Student: What surface does this nanobody cover on its target, a DinB-like domain-containing protein?

The target is: MDIQASLKETDQTFTEFLLILASVREDQINTIPFKGSWTAGQLAQHIVLSAGGFVQLINGPFNDTNRDPELHSANITATFLNFNIKMQSPDFINPPVKEYHQQELIHTLQDIKADLLKAIQKTDPTLTCTAFEVPVLGYLTRAEAITFTIVHTQRHINQLKNINKNL

The starting nanobody is: QVQLVESGGGLVQAGGSLRLSCAASGFTVGDNKMHWYRQAPGKEREWVAAISGDEGRTHYADSVKGRFTISRDNAKNTVYLQMNSLKPEDTAVYYCNVLPRLGLFSHEDYWGQGTQVTVSS

Modelled complex:
């Protein structure tokens, strides 16, 4: 894994997500844009939950890795960035239905971005994260979890753009 | 067993100051993101300020930036809101809020009962 490339991509991904989130009118953060959709607030909270959790995951604890440390990286990337595949959120990262506040979400995501950039640089990307077994994929290495976080967020940038179009 | 108890509210003249306290139990203040919210009669609840659990980063709503300061005392397990240059529009019930982590990917909101701040002109 190229650490400098991951840092750049993380910075760009979260900067773009935050810019689009900030462009949503404050009084539309909790507006359902169309039937069956999350609100912009719910989508932002989904990123708070997912990216915040992955920050903790890649900070430890760890085991040594007995496999290709990037075994899942290509499959993870293909899964999230193939927009012809409809995806469902895992139940454990479902954003609750509640009133969200745009300024609070923006500041929370800014803090998560800063924490993620720091965590990416903390230690050996080949170590296996043991705090959580990702459904279907199992225990991910730090490199795979970083890839997962980046491409998952990139997929939701596309979703946020679609929400914004329909407000 | 998470509990949040706000105090320090009261009546104050415009331009005055108040310091709100939120005494916490059942979790460690320094490990958790803490918020202040407020709700004026007939209005939706408004986010006011936050302090992060890790680095203690502070954030403020535009309406209070420069006038209010959120802080914490980890030894007393307490969060504060210093409110300066108070305006009648700051009149509200002020609530302390914490989002302790229940699992890696989930949080739960806990709220205090609030403390009334009334700013007279």
């Amino acid at each position: 894994m190229d650490i400098q490339a991951s840092l750049k991509e993380t910075d760009q991904t979260f900067t773009e997500f935050l810019l689009i989130l900030a462009s949503v009118r404050e009084d539309q953060i909790n507006t359902i844009p169309f039937k069956g959709s999350w609100t912009a607030g719910q989508l932002a909270q989904h990123i708070v939950l997912s990216a915040g959790g992955f920050v903790q995951l890649i900070n430890g604890p760890f085991n040594d890795t007995n496999r290709d440390p990037e075994l899942h990286s290509a499959n993870i990337t293909a899964t999230f960035l193939n927009f012809n595949i409809k995806m469902q959120s895992p139940d454990f990262i479902n954003p609750p239905v509640k009133e969200y506040h745009q300024q609070e979400l923006i500041h929370t995501l800014q803090d998560i971005k800063a924490d993620l950039l720091k965590a990416i640089q903390k230690t050996d990307p080949t170590l296996t994260c043991t705090a959580f077994e990702v459904p279907v994929l199992g225990y991910l290495t730090r490199a795979e979890a970083i890839t997962f976080t980046i491409v998952h967020t990139q997929r939701h940038i596309n979703q946020l753009k679609n929400i914004n179009k329909n407000l | 067993q998470v509990q949040l108890v706000e105090s320090g509210g009261g009546l104050v003249q415009a331009g005055g100051s108040l310091r709100l306290s939120c005494a916490a139990s059942g979790f460690t203040v320094g490990d958790n993101k803490m918020h202040w919210y407020r709700q004026a009669p007939g209005k939706e609840r408004e986010w006011v300020a936050a302090i992060s659990g890790d680095e203690g980063r502070t954030h403020y709503a535009d309406s209070v930036k420069g006038r209010f300061t959120i802080s914490r005392d980890n030894a007393k397990n307490t969060v504060y809101l210093q409110m300066n240059s108070l305006k009648p529009e700051d009149t509200a019930v002020y609530y302390c809020n914490v989002l302790p982590r229940l699992g890696l990917f989930s949080h739960e909101d806990y709220w205090g009962q609030g403390t009334q701040v009334t700013v007279s002109s």

Tutor: It covers two helical stretches and nearby loops, with one region rich in charged side chains and another more hydrophobic. All structures and binding changes here are computed, and none is confirmed by measurement. Numbering runs sequentially along each chain, without an antibody scheme.

Student: Is the binder predicted to bind better with E55Q and L104V?

Tutor: Its Glu55, in CDR2, forms a salt bridge with target Lys118, and its Leu104, in CDR3, rests against target Gln56, Leu57 and Phe132. No, predicted binding is far worse. Gln55 only grazes target Asp115 and Lys118, while Val104 meets target Gly53, Ala131 and Phe132. Binder Asp62 also loses a backbone hydrogen bond to target Gln103. The missing salt bridge may matter, but neither mutation is isolated.

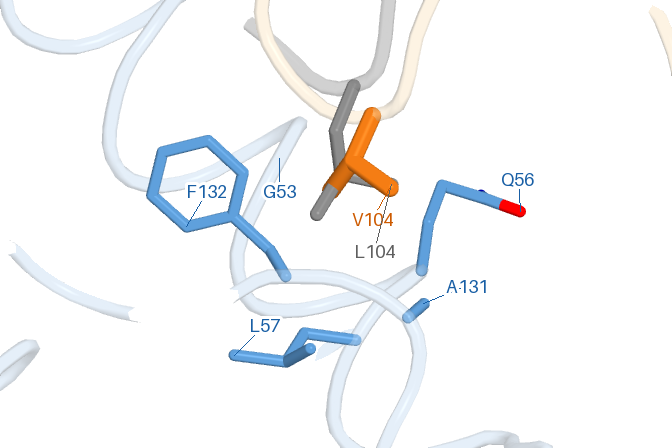
L104V, with the old side chain gray, the new one orange, and target Gly53, Gln56, Leu57, Ala131 and Phe132 blue. The close-ups each come from a single predicted structure, whose polar contacts are dashed; the text follows the consensus of the predictions, so the two can differ.

Student: Is modelled binding better after R57K and H107N, or not?

Tutor: Binder Arg57, in CDR2, lies against target Asp111 and pairs with Asp115; binder His107, in CDR3, contacts target Leu49. Binding is predicted to be much worse. No reliable pose emerges, so the new contacts are unknown. Lysine keeps the charge but may lack arginine's reach, and asparagine offers less packing surface than histidine.

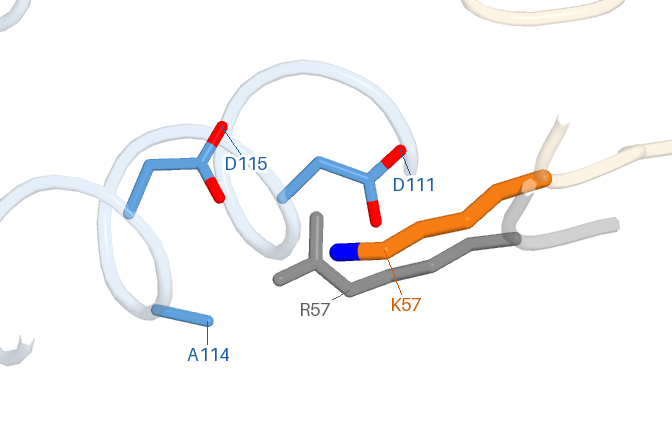
R57K beside target Asp111, Ala114 and Asp115.

Student: Would you expect K33Q and H107W to loosen the binder's hold?

Tutor: Binder Lys33, in CDR1, makes a salt bridge to target Glu104 and a hydrogen bond to Thr108, while binder His107 meets target Leu49. Yes, the modelled hold loosens greatly, and the placement is uncertain. Losing a positive charge beside an acidic helix could be responsible, as could tryptophan's bulk.

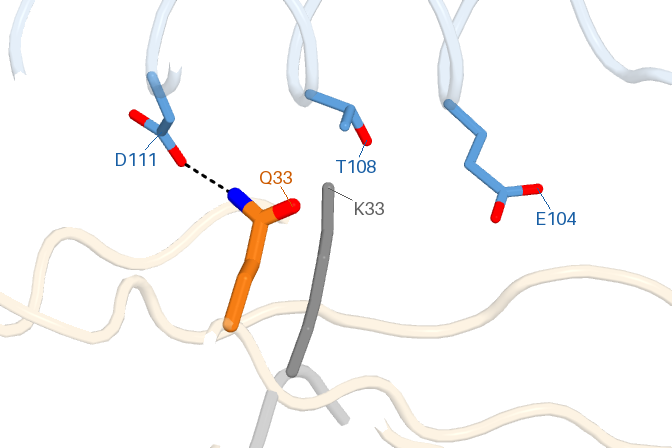
K33Q near target Glu104, Thr108 and Asp111.

Student: Should R57S with L104F be considered a predicted gain-of-binding mutant?

Tutor: It replaces the arginine paired with target Asp115 and the leucine against target Gln56, Leu57 and Phe132. No, a large loss is predicted, with no dependable structure. Serine cannot form the salt bridge, and phenylalanine might crowd its neighbours.

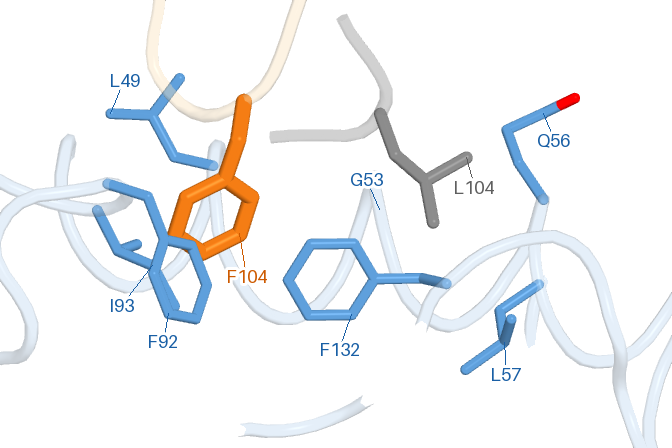
L104F overlaid on the starting pose, among target residues including Gln56, Leu57, Phe92 and Phe132.

Student: Is the nanobody expected to bind better with H59S and F105I?

Tutor: Binder His59, in CDR2, both packs against and hydrogen-bonds to the target's His107 and Asp111. Binder Phe105, in CDR3, nestles among target Ser50, Gly53, Phe54, Phe92 and Phe132. No, computed binding is far worse. The new contacts are unresolved, but serine is probably too short for histidine's partners, and isoleucine may fill the aromatic patch poorly.

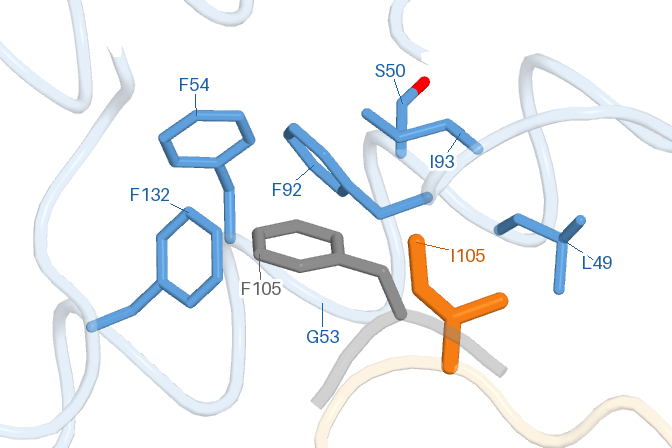
F105I overlaid on the starting pose, near target Ser50, Gly53, Phe54, Phe92 and Phe132.

Student: Is computed binding better after R57F and L104I, or not?

Tutor: Again, binder Arg57 engages target Asp111 and Asp115, and binder Leu104 sits by target Leu57 and Phe132. The prediction is much worse, with no trustworthy pose. Phenylalanine brings no charge to match the aspartates, though isoleucine's different branching could also contribute.

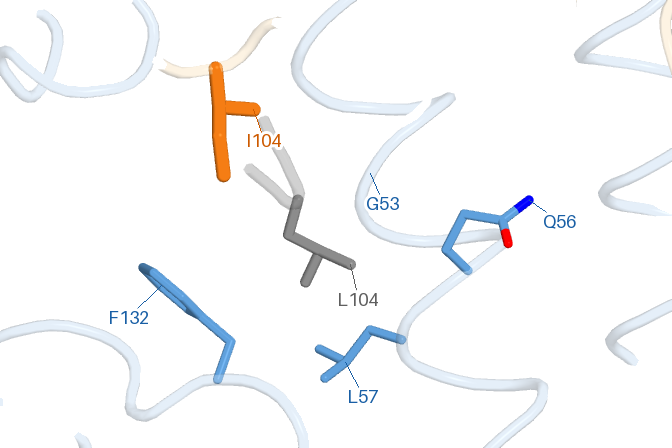
L104I overlaid on the starting pose, with target Gly53, Gln56, Leu57 and Phe132.

Student: Would you expect L99M and D109E to loosen the hold?

Tutor: Both are in CDR3, where Leu99 has no consistent target contact and Asp109 forms a salt bridge with target Lys98. No, they tighten the predicted hold. Met99 brushes target Gln45 and Lys98, and Glu109 keeps the bridge. The longer side chains may reach the target more comfortably, though neither can take sole credit. This mutant becomes the current lead.

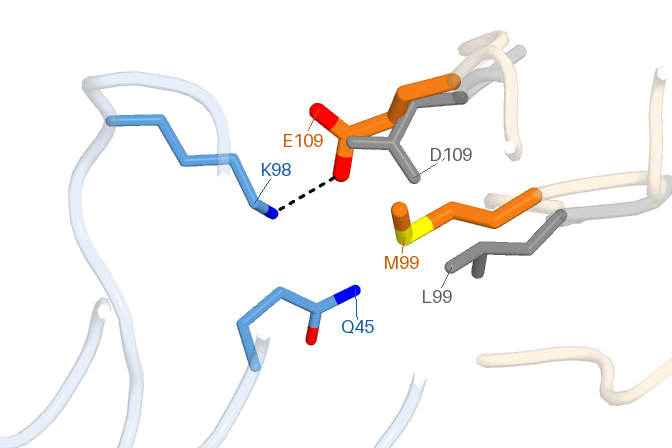
D109E and L99M with target Gln45 and Lys98.

Student: On that lead, should K33V with R101H count as a predicted gain?

Tutor: Binder Lys33 holds target Glu104 and Thr108, whereas Arg101, in CDR3, only skims target Gly52 and Gln56. No, computed binding falls sharply, and no clear pose forms. Valine can make neither of lysine's polar interactions, which is a plausible cause.

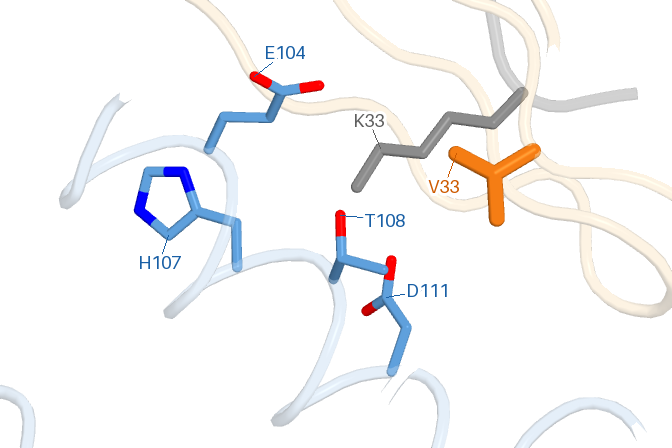
K33V beside target Glu104, His107, Thr108 and Asp111.

Student: Is the binder predicted to do better with R57N and S106F?

Tutor: Its Arg57 pairs with target Asp115, and its Ser106, in CDR3, lightly touches target Leu49. No, it's predicted to bind far worse. The geometry is uncertain, but short, neutral asparagine seems a poor substitute for arginine, and the added ring could interfere too.

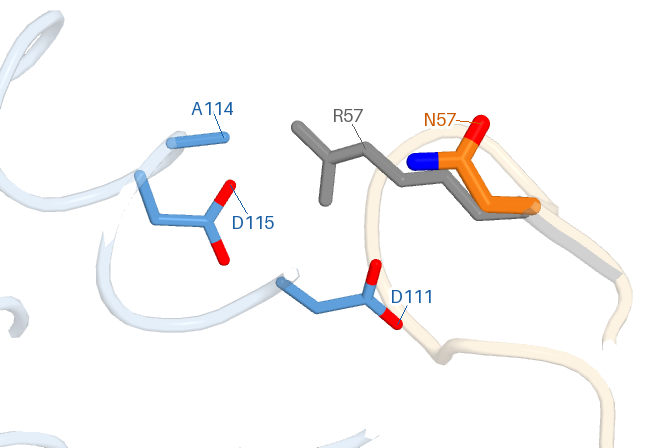
R57N overlaid on the current lead's pose, with target Asp111, Ala114 and Asp115.

Student: Is modelled binding better after K33R and S106E, or not?

Tutor: Binder Lys33 bonds to target Glu104 and Thr108, and binder Ser106 just reaches target Leu49. Better, yes, by prediction. Arg33 lies against target Thr108 and Asp111, and its salt bridge is now with Asp111. Glu106 finds no lasting contact, while binder Glu109 adds packing against target Lys98. Arginine's broad charged tip may suit this acidic helix, although an indirect effect of Glu106 is possible. Both mutations join the current lead.

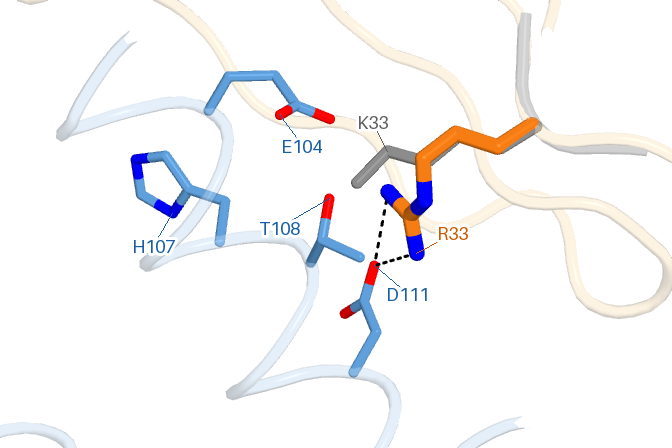
K33R beside target Glu104, His107, Thr108 and Asp111.

Student: Would you expect R33G and L104V to loosen its hold?

Tutor: Binder Arg33 engages target Thr108 and Asp111, and binder Leu104 now touches target Gly53, Gln56, Leu57, Ala131 and Phe132. Yes, the expected hold is far looser, with no settled pose. Glycine removes the charged side chain and valine shortens the hydrophobic one, so both regions may suffer.

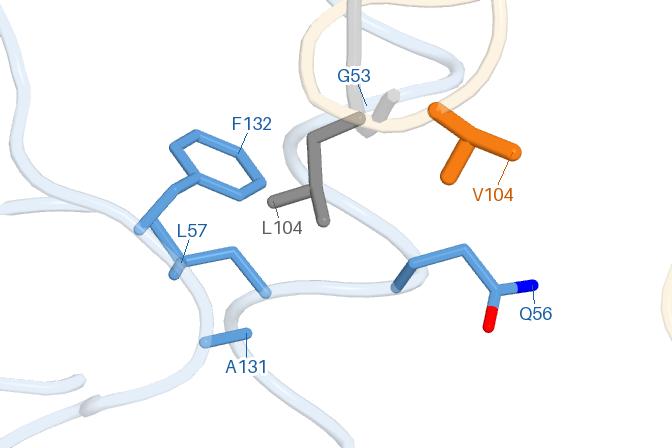
L104V among target Gly53, Gln56, Leu57, Ala131 and Phe132.

Student: Should M99L with H107F be considered a predicted gain-of-binding mutant?

Tutor: Binder Met99 grazes target Gln45 and Lys98, and binder His107 rests on target Leu49. No, it loses heavily in the prediction. Yet Phe107 still rests on Leu49, and Leu99 brushes target Gln45 and Leu49. These contacts don't explain the loss.

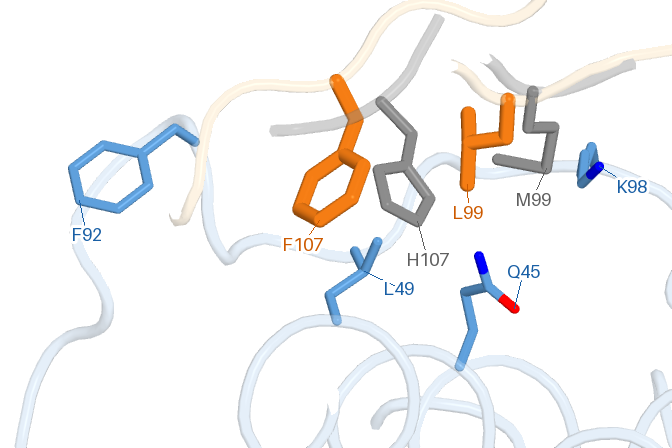
H107F and M99L with target Gln45, Leu49, Phe92 and Lys98.

Student: Is the current lead expected to bind better with R33T and M99L?

Tutor: Binder Arg33 bridges to target Asp111, while binder Met99 sits at the fringe of target Gln45 and Lys98. No, modelled binding is much worse, and the new contacts can't be assigned. Losing the positive charge probably hurts, but M99L also appears in the previous loss, so methionine may matter more than its light contacts suggest.

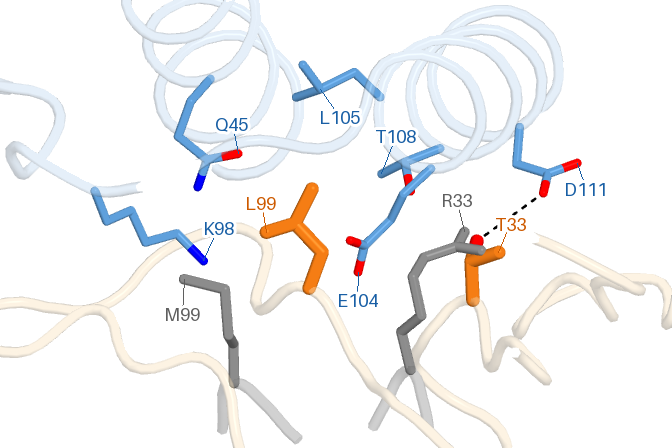
R33T and M99L near target Gln45, Lys98, Glu104, Thr108 and Asp111.

Student: Is computed binding better after L104P and E109D, or not?

Tutor: Binder Leu104 covers the patch around target Leu57 and Phe132, and binder Glu109 packs and pairs with target Lys98. Not better; predicted binding is about the same. Pro104 touches only target Phe132, and Asp109 keeps the salt bridge. Binder Phe105 leaves target Ser50, Gly53 and Phe54 and gains Pro135, while binder Met99 gains target Leu49. This repacking may offset what is lost. The current lead stays.

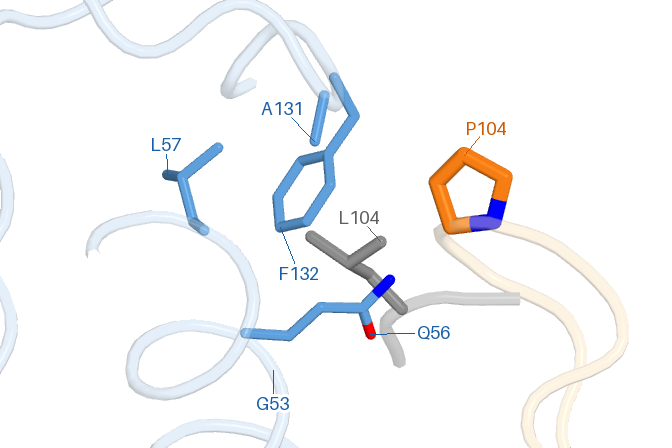
L104P among target Gly53, Gln56, Leu57, Ala131 and Phe132.

Student: Would you expect R33N and R57H to loosen the hold?

Tutor: These two binder arginines form salt bridges with target Asp111 and Asp115, respectively. Yes, the computed hold weakens greatly, leaving no reliable placement. Asparagine is neutral and histidine mostly so, which likely leaves the aspartates without their charged partners.

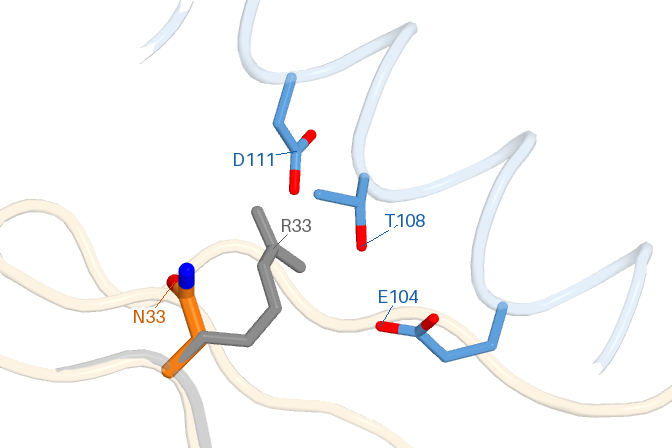
R33N overlaid on the current lead's pose, with target Glu104, Thr108 and Asp111.

Student: Should R101L with E109Y count as a predicted gain?

Tutor: Binder Arg101 skims target Gly52, Gly53 and Gln56, and binder Glu109 pairs with target Lys98. No, a large loss is predicted, and the pose is uncertain. Tyrosine gives up the negative charge facing that lysine, a likely cost, though losing Arg101 may count too.

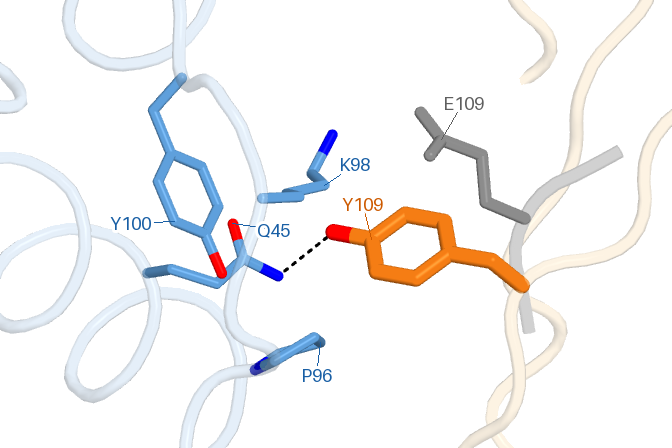
E109Y near target Gln45, Pro96, Lys98 and Tyr100.

Student: Which design comes out best overall?

Tutor: The one carrying K33R, L99M, S106E and D109E. It is predicted to bind far better than the start, with a confidently modelled interface.

Its sequence is: QVQLVESGGGLVQAGGSLRLSCAASGFTVGDNRMHWYRQAPGKEREWVAAISGDEGRTHYADSVKGRFTISRDNAKNTVYLQMNSLKPEDTAVYYCNVMPRLGLFEHEEYWGQGTQVTVSS

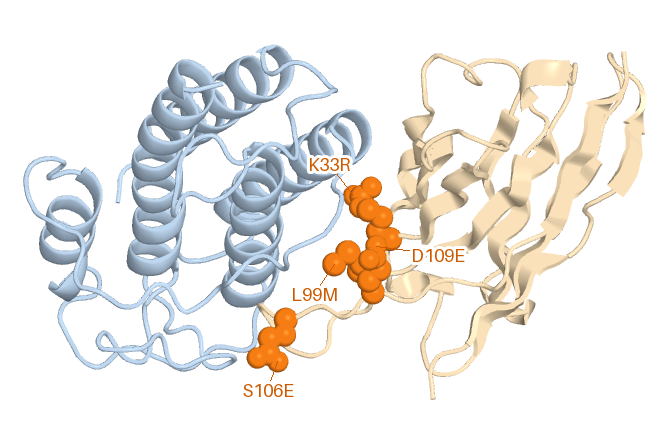
The whole final complex, with the target pale blue, the binder pale orange and the side chains that differ from the start as orange spheres.

Student: So what does this target want from a binder?

Tutor: Since the mutations come in pairs, single-position lessons are inferences. The predictions favor positive charge facing the acidic helix: arginines at binder positions 33 and 57, against target Asp111 and Asp115. They also favor acids opposite the target's lysines, with binder Glu55 facing Lys118 and glutamate, or perhaps aspartate, at 109 facing Lys98.

On the hydrophobic side, they favor the binder's aromatic Phe105 among the target's phenylalanines, with leucine at 104, histidine at 107 and probably methionine at 99. Proline at 104 is tolerated alongside E109D. Binder His59 supplies both hydrogen bonds and packing on the charged helix. Binder His35, Tyr37 and Trp47 also contact the target, though no mutant tests them.

The predictions argue against neutralizing the salt bridges, replacing Arg57 even with lysine, or shrinking His59 and Phe105 together. Similar chemistry is no guarantee either, as every mutant with valine, isoleucine or phenylalanine at binder position 104 is predicted to bind far worse.